# Designing a nanobody against a Meloidogyne RRM domain-containing protein

The target is an RRM domain-containing protein from Meloidogyne: MVTPGRIIFIGNIPYNTSRKELADVCANYGTVVDVRIVPSLPDSDRPTVGFAEFQDQKGAENAIRNMNDFDMNGHLLIVKRIGN

The starting binder is a nanobody, numbered sequentially along its chain: QVQLVESGGRLVQTGGSLRLSCAASGDIYNILFMGWFRQAPGKEREFVAAISTSDGSTYYADSVAGRFTISRDNAKNTVALQMNSLKPEDTAIYYCAAFARYEGRPFTEYWGQGTQVTVSS

Co-folded model of the target and the binder:
Amino acid sequence: MVTPGRIIFIGNIPYNTSRKELADVCANYGTVVDVRIVPSLPDSDRPTVGFAEFQDQKGAENAIRNMNDFDMNGHLLIVKRIGN
Amino acid sequence: QVQLVESGGRLVQTGGSLRLSCAASGDIYNILFMGWFRQAPGKEREFVAAISTSDGSTYYADSVAGRFTISRDNAKNTVALQMNSLKPEDTAIYYCAAFARYEGRPFTEYWGQGTQVTVSS
Repeated sequence: MVTPGRIIFIGNIPYNTSRKELADVCANYGTVVDVRIVPSLPDSDRPTVGFAEFQDQKGAENAIRNMNDFDMNGHLLIVKRIGN
Repeated sequence: QVQLVESGGRLVQTGGSLRLSCAASGDIYNILFMGWFRQAPGKEREFVAAISTSDGSTYYADSVAGRFTISRDNAKNTVALQMNSLKPEDTAIYYCAAFARYEGRPFTEYWGQGTQVTVSS
């Protein structure tokens, strides 16, 4: 069973953000295993949400503390812990 | 492997309230969060609300914050969306979604069939 300590929720993701773009941002905080943007909204002007999995808990904790203010194309990302 | 069934969508008047429910069944133990999305005719599906299955943390789209409340009944493995102060722009098909992470597999998403909410003026 994968524990939630390596996974983060990401809000306020700009429209037109690709999976690769989000993964590249996350990689500043740790080794990234996977990302998902949900739903993909290429023609929407509303921000969306997603999540990312890091290789270890330290990457996820680093992102929770330090990615929350990351300015992505004019949107400040919101990062939340998924459970304990 | 996970089935999601929404219920509760109907016609309501502006200013009214409505509660949607989503029952999850099947291989539910790896679900990390559940949520609601909506799609109005001719528009893209948009995020509404999400809740973590582990600690109950919630997140809401700005357009519904303060009016909608997402909650989870762990005993029945159901998620509800309480919608208050409804507006015509809330008219949409509302979809329940669940997002799971299985060891050795990429993130997996599951969607319900949708339930129609119509808000009349």

All structures and outcomes here come from computation, not from experiment.

## 1. R101N/F107V

Does R101N/F107V show enhanced predicted affinity over the reference, the best design so far, which for now is the starting nanobody? No, it is diminished. These CDR3 mutations remove a positive charge and an aromatic ring. Neither version settles into a reliable position on the target, so contacts cannot explain the decline.

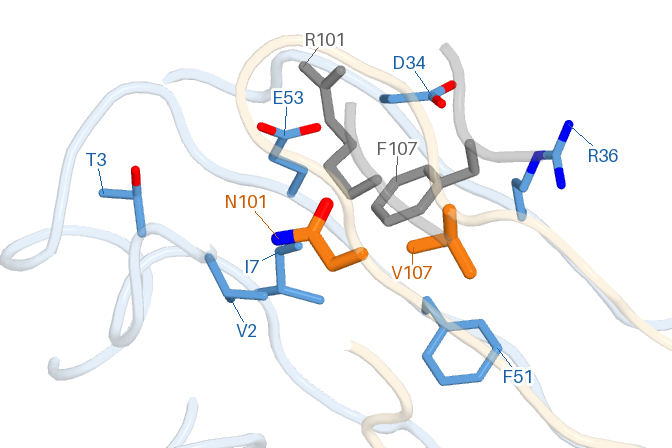
Binder mutations F107V and R101N near target I7, D34, R36, F51 and E53, with old side chains gray, new ones orange and target residues blue. The close-ups each come from a single predicted structure, whose polar contacts are dashed; the discussion ignores those that don't recur across predictions.

## 2. Y59W/F99G

Is Y59W/F99G predicted to bind better than the reference, worse, or the same? Worse. One aromatic side chain grows in CDR2 and another disappears from CDR3. The binding mode remains uncertain, and either mutation could be responsible.

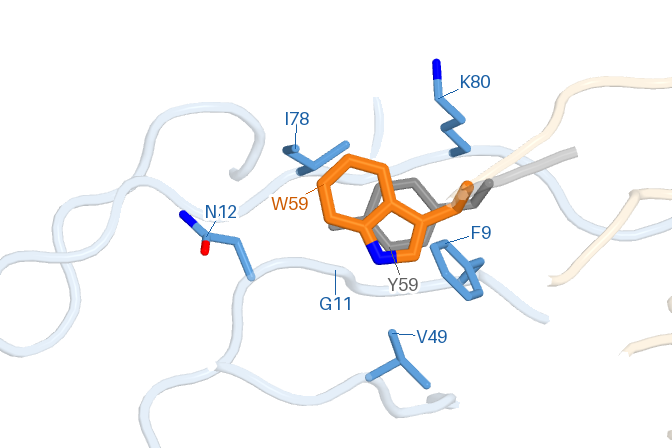
Binder mutation Y59W near target F9, G11, N12, V49, I78 and K80.

## 3. S52R/R101K/Y102P/E109D

Does S52R/R101K/Y102P/E109D leave predicted binding unchanged? No, it goes down. CDR2 gains a positive charge, while CDR3 takes a proline and two swaps that preserve charge. With no dependable model of the complex, the cause stays open.

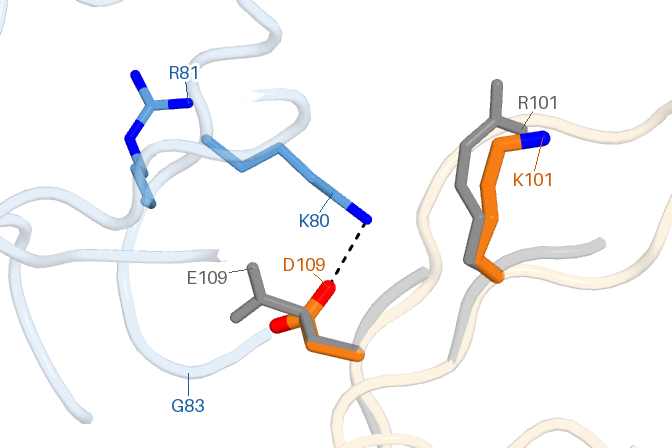
Binder mutations R101K and E109D with target K80, R81 and G83, the old binder laid onto the new pose.

## 4. S52D/D55S/Y59F/E103R

With S52D/D55S/Y59F/E103R, would the binder be expected to hold the target more firmly? No, about as firmly as before. An acidic group moves within CDR2, the binder's Y59 loses its hydroxyl, and a CDR3 charge is reversed. No clear interface emerges, and the starting nanobody remains the reference.

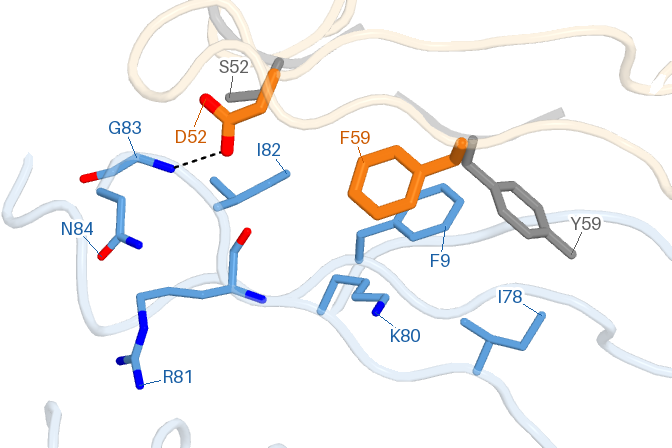
Binder mutations Y59F and S52D near target F9, I78, K80 and I82.

## 5. F107L

Does F107L show enhanced computed affinity over the reference? No, it is diminished. This lone CDR3 mutation keeps the side chain hydrophobic but removes its ring. That suggests phenylalanine is useful here, although the placement is too uncertain to say what it touches.

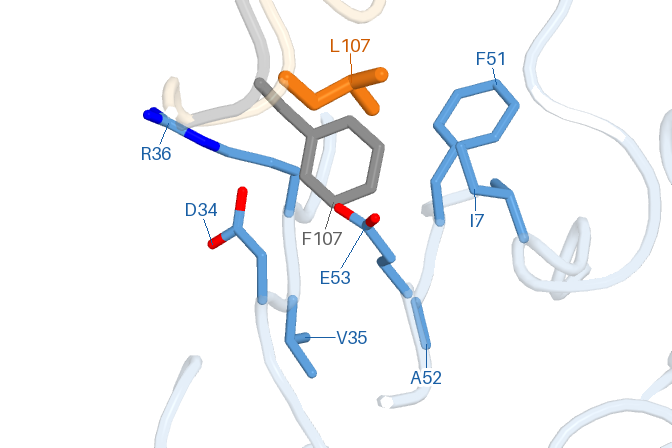
Binder mutation F107L near target I7, D34, R36, F51 and E53.

## 6. D55T/Y59W/F107V/E109R

Is predicted binding better, worse or the same with D55T/Y59W/F107V/E109R? Worse. The binder becomes more positive, and two aromatic positions in CDR2 and CDR3 are altered. Again, there are no trustworthy contacts to account for the result.

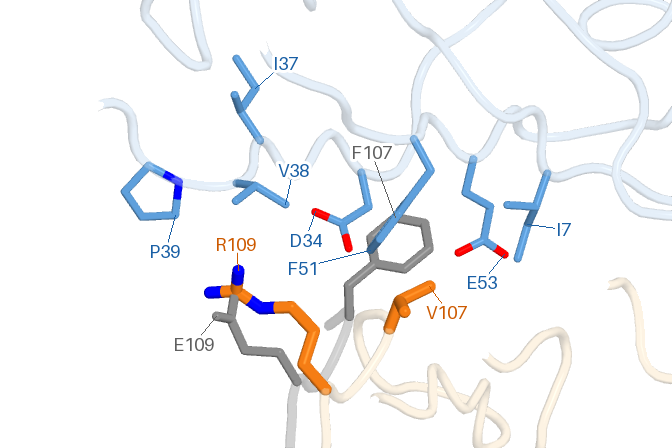
Binder mutations F107V and E109R near target I7, D34, V38, F51 and E53.

## 7. L32I/R101K

Does L32I/R101K leave predicted binding unchanged? No, it goes up, and this variant becomes the reference. The binder now adopts a well-defined position. In CDR1, I32 rests against the target's hydrophobic I7 and I82. In CDR3, K101 lies against target I7 and E53 and forms salt bridges with D34 and E53.

Both residues suit their surroundings, but the gain belongs to the pair. R101K also appears in trial 3, so it does not guarantee an improvement.

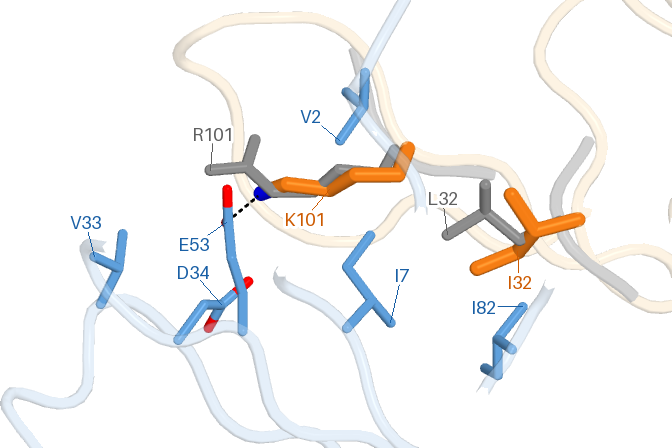
Binder mutations R101K and L32I near target I7, D34, E53 and I82.

## 8. F33A

With F33A, would the modelled binder hold on more firmly? Yes, far more firmly, and the mutation is carried forward. In CDR1, F33 lies against target F9, F51 and I82, whereas A33 touches only F51. Elsewhere, binder Y59 gives up target K80, meets G11 and forms a hydrogen bond to the backbone of N12. The binder's framework residue E44 also reaches target S44.

A plausible reading is that the bulky ring props the surfaces apart, and alanine lets the rest of the binder settle onto the target's strands.

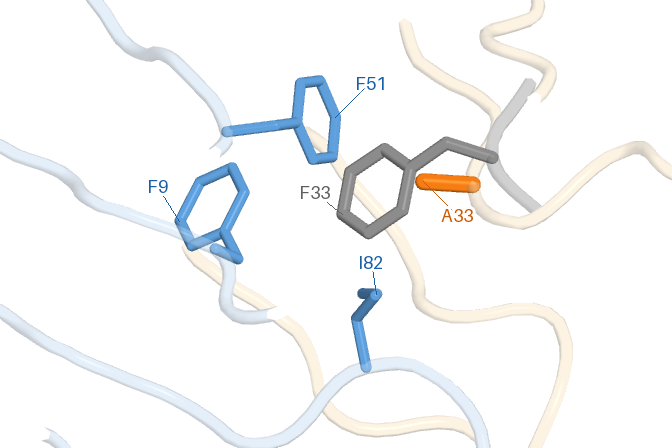
Binder mutation F33A near target F9, F51 and I82.

## 9. N30Y/Y59L

Does N30Y/Y59L show enhanced predicted affinity over the reference? No, it is comparable, and the reference stays. In CDR1, tyrosine makes fuller contact with target M1 than asparagine does. In CDR2, L59 keeps the packing against target F9, G11, V49 and I78 and adds K80, but loses the hydrogen bond to N12. Binder S57 also comes to rest against K80. The extra packing may offset the missing bond, or neither may matter much.

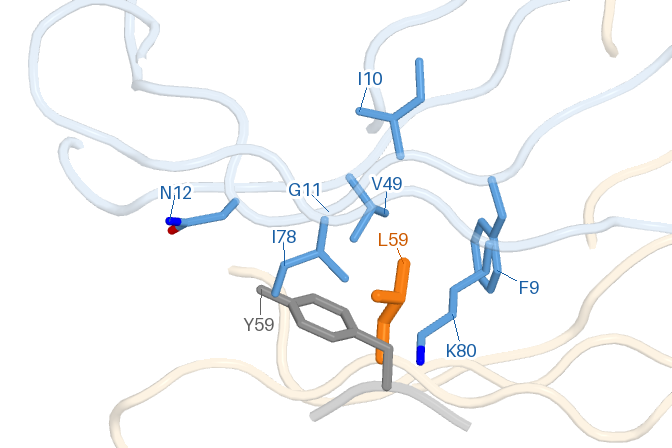
Binder mutation Y59L near target F9, G11, N12, V49, I78 and K80.

## 10. A50N/T58I/Y59S/F107L

Is A50N/T58I/Y59S/F107L computed to bind better, worse or the same? Far worse, and the binder no longer has a convincing position. In the reference, its A50 touches target F9, T58 grazes K80, and Y59 covers the patch around F9. Its F107 spreads across target I7, D34, V35, R36, F51, A52 and E53. Removing both rings probably costs much of the packing, though no single mutation can be blamed.

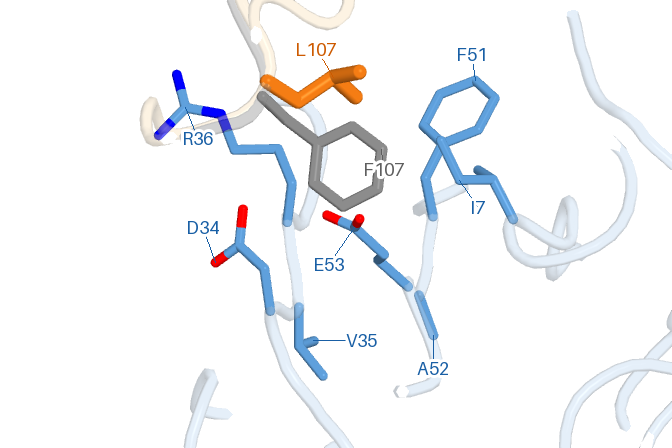
Binder mutation F107L with target I7, D34, V35, R36, F51, A52 and E53.

## 11. S57D/E109D

Does S57D/E109D leave predicted binding unchanged? No, it goes up, and both mutations join the reference. In CDR2, S57 only brushes target K80, while D57 packs against it and forms a salt bridge. In CDR3, the shorter D109 preserves the salt bridge to target R36. The new charge pair is the likelier source of the gain, although neither mutation is tested alone.

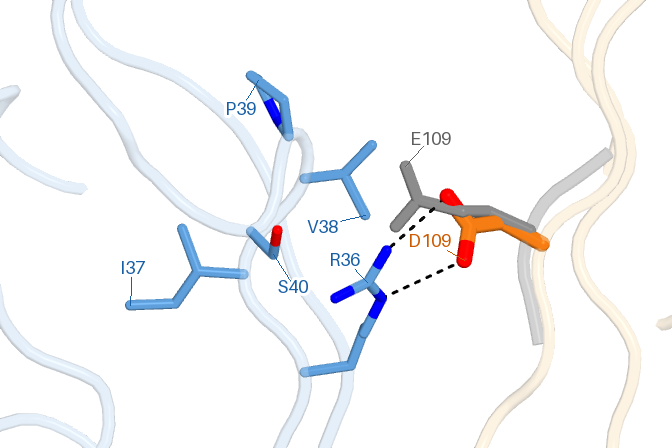
Binder mutation E109D near target R36, V38 and P39.

## 12. F99Y/D109S

With F99Y/D109S, would the binder be expected to grip more firmly? No, far less firmly. In CDR3, Y99 touches target V38 and F51 just as F99 does, but brings a hydroxyl to that hydrophobic patch. S109 offers target R36 a hydrogen bond in place of a salt bridge. The lost charge pairing, an awkwardly placed hydroxyl, or both could explain the drop.

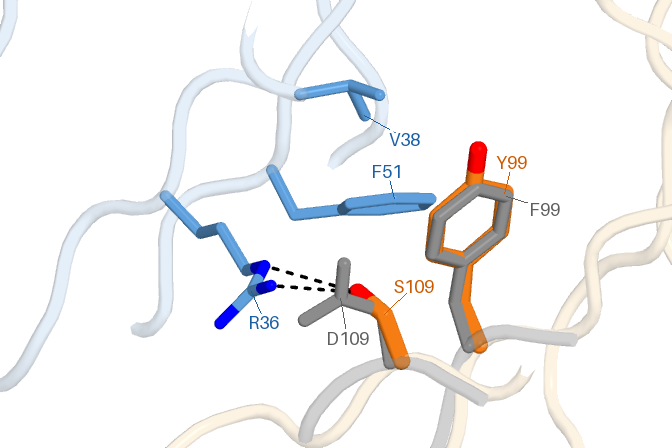
Binder mutations F99Y and D109S near target R36, V38 and F51.

## 13. S52W/F99L

Does S52W/F99L show enhanced modelled affinity over the reference? No, it is diminished. In CDR2, W52 reaches target F9 and K80 as well as I82, which serine already touches. However, L99 keeps target F51 and loses V38. Binder I32 also slips off F51, D57 stops packing against K80, and K101 loses its salt bridge to D34. These scattered losses appear to outweigh what tryptophan adds.

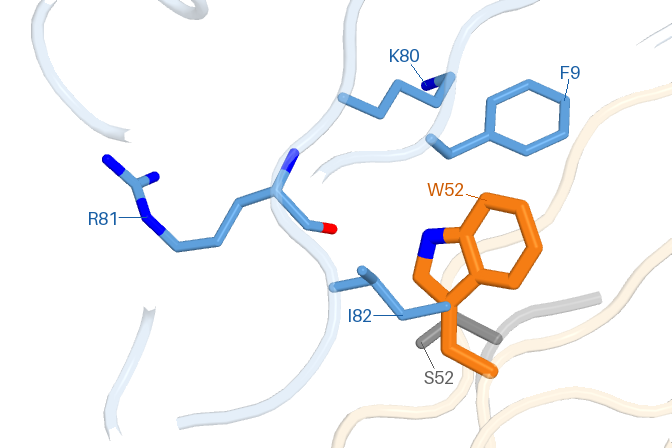
Binder mutation S52W near target F9, K80, R81 and I82.

## 14. I32L/F107L

Is the prediction for I32L/F107L better, worse or the same? Far worse. Binder L32 keeps target I7 but loses F51. L107 retains the backbone hydrogen bond to target D34, yet its packing shrinks to R36 and F51. Binder K101 loses its salt bridge to D34, and D57 its packing against K80.

New contacts from binder A33, F37 and E44 evidently do not compensate. Together with trial 5, this suggests that leucine cannot replace the broad, flat ring at 107.

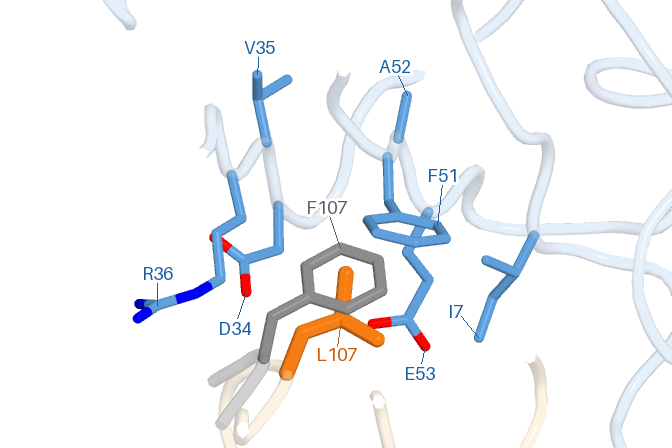
Binder mutation F107L beside target I7, D34, R36, F51 and E53.

## 15. S54H/K101Y/E103W/R105K

Does S54H/K101Y/E103W/R105K leave predicted binding unchanged? No, it falls sharply, and the placement becomes unreliable. In the reference, binder S54 bonds to the backbone of target G83, and R105 skims D34. Binder K101 pairs with target D34 and E53, and E103 with R6. Uncharged rings cannot make those salt bridges, which is a likely contributor among these simultaneous mutations.

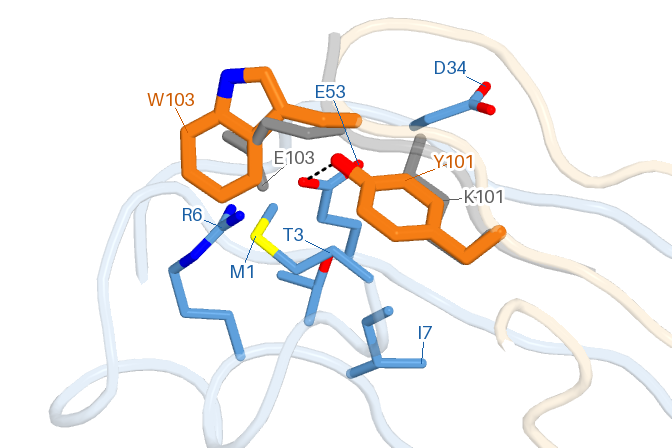
Binder mutations K101Y and E103W near target R6, I7, D34 and E53.

## 16. Y29S/S52H/D57S/T58A

With Y29S/S52H/D57S/T58A, would the modelled hold be firmer? No, it is much weaker. Binder position 29 has no lasting target contact either way. H52 adds packing against target F9 and K80, and the backbone of A58 bonds to K80, but S57 gives up the salt bridge to that lysine. Binder I32 also leaves target I7, and framework K43 approaches the similarly charged R46. The result fits a useful role for D57 without isolating it.

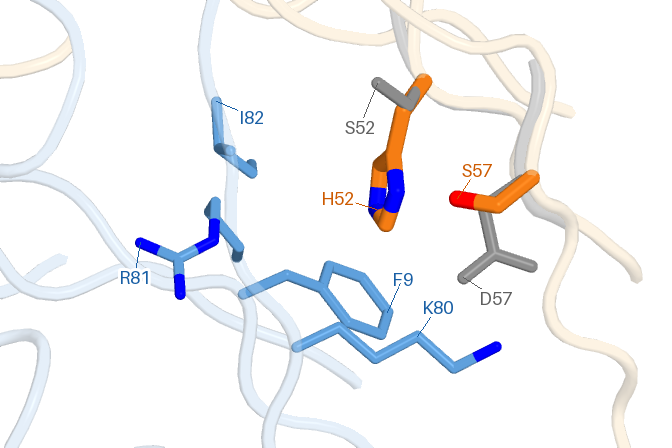
Binder mutations S52H and D57S near target F9, K80, R81 and I82.

## 17. S52L/T53W/S54G/A100V

Does S52L/T53W/S54G/A100V show enhanced predicted affinity over the reference? Yes, it is enhanced, and all four mutations are kept. In CDR2, L52 extends serine's contact with target I82 to F9 and K80. G54 loses serine's hydrogen bond to target G83, but W53 makes a backbone-to-backbone bond there that T53 lacks. Position 100 in CDR3 still makes no consistent contact. Binder N30 gains a bond to the backbone of target M1, while E44 meets L41 and A50 meets F9.

Leucine plausibly suits this largely hydrophobic patch. Still, W52 and H52 reach the same residues in variants that fare worse, so those contacts alone do not explain the gain.

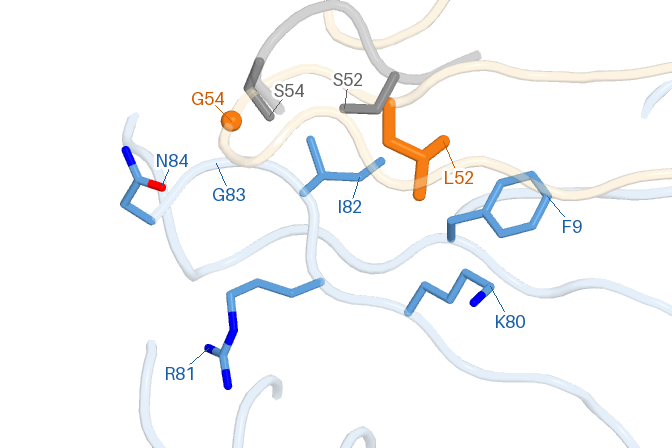
Binder mutations S52L and S54G near target F9, K80, I82, G83 and N84.

## 18. I32V/A33P/G54R/F107W

Is I32V/A33P/G54R/F107W predicted to bind better, worse or the same? Far worse. The smaller V32 keeps target I82 but loses V2 and F51. P33 touches target F51 as alanine does, and R54 packs against M1, but binder W53 loses its bond to G83. Despite its size, W107 covers only target I7, R36 and F51 and lacks the backbone bond to D34. Shape seems to matter more than bulk here, though the other mutations may share the cost.

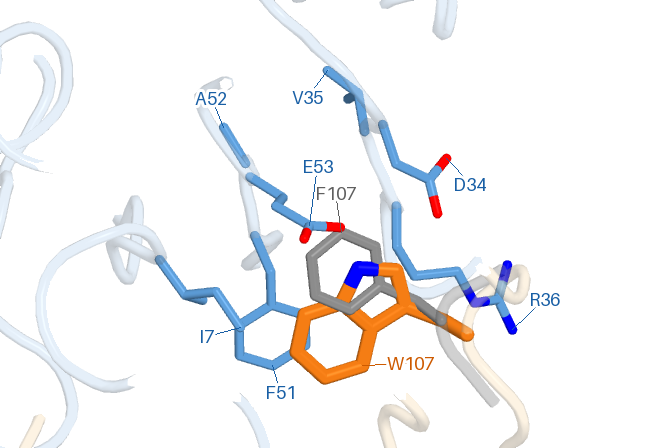
Binder mutation F107W near target I7, D34, R36, F51 and E53.

## What this target wants from a binder

The best design comes from trial 17. It carries L32I/F33A/S52L/T53W/S54G/S57D/A100V/R101K/E109D, has a confidently modelled interface, and is predicted to bind far better than the start.

Its sequence is: QVQLVESGGRLVQTGGSLRLSCAASGDIYNIIAMGWFRQAPGKEREFVAAILWGDGDTYYADSVAGRFTISRDNAKNTVALQMNSLKPEDTAIYYCAAFVKYEGRPFTDYWGQGTQVTVSS

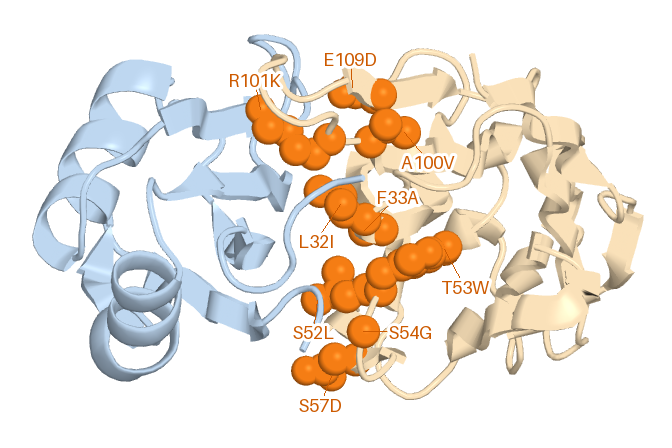
The final complex, with the target pale blue, the binder pale orange and side chains that differ from the start as orange spheres.

The predictions favor close hydrophobic packing across the target's strands, around I7, F9, V49 and F51 and out to V38 and I82. On the binder, that means phenylalanine at 107 and 99, isoleucine at 32, and a small alanine at 33, the clearest single improvement. Position 59 suits tyrosine, with leucine apparently tolerated. L52 and the backbone bond from W53 to target G83 are favored as part of a group.

Around that core, the predictions favor complementary charges: binder K101 against target D34 and E53, D57 against K80, D109 against R36, and E103 against R6. The framework contributes too, with E46 pairing with target R46, and F37, F47 and W111 covering target V38 and V49.

They argue against restoring phenylalanine at 33, replacing F107 or F99, or neutralizing the charged partners at 57, 101, 103 and 109. Most of these cautions rest on combined mutations, so they are firmer for the overall pattern than for any one residue.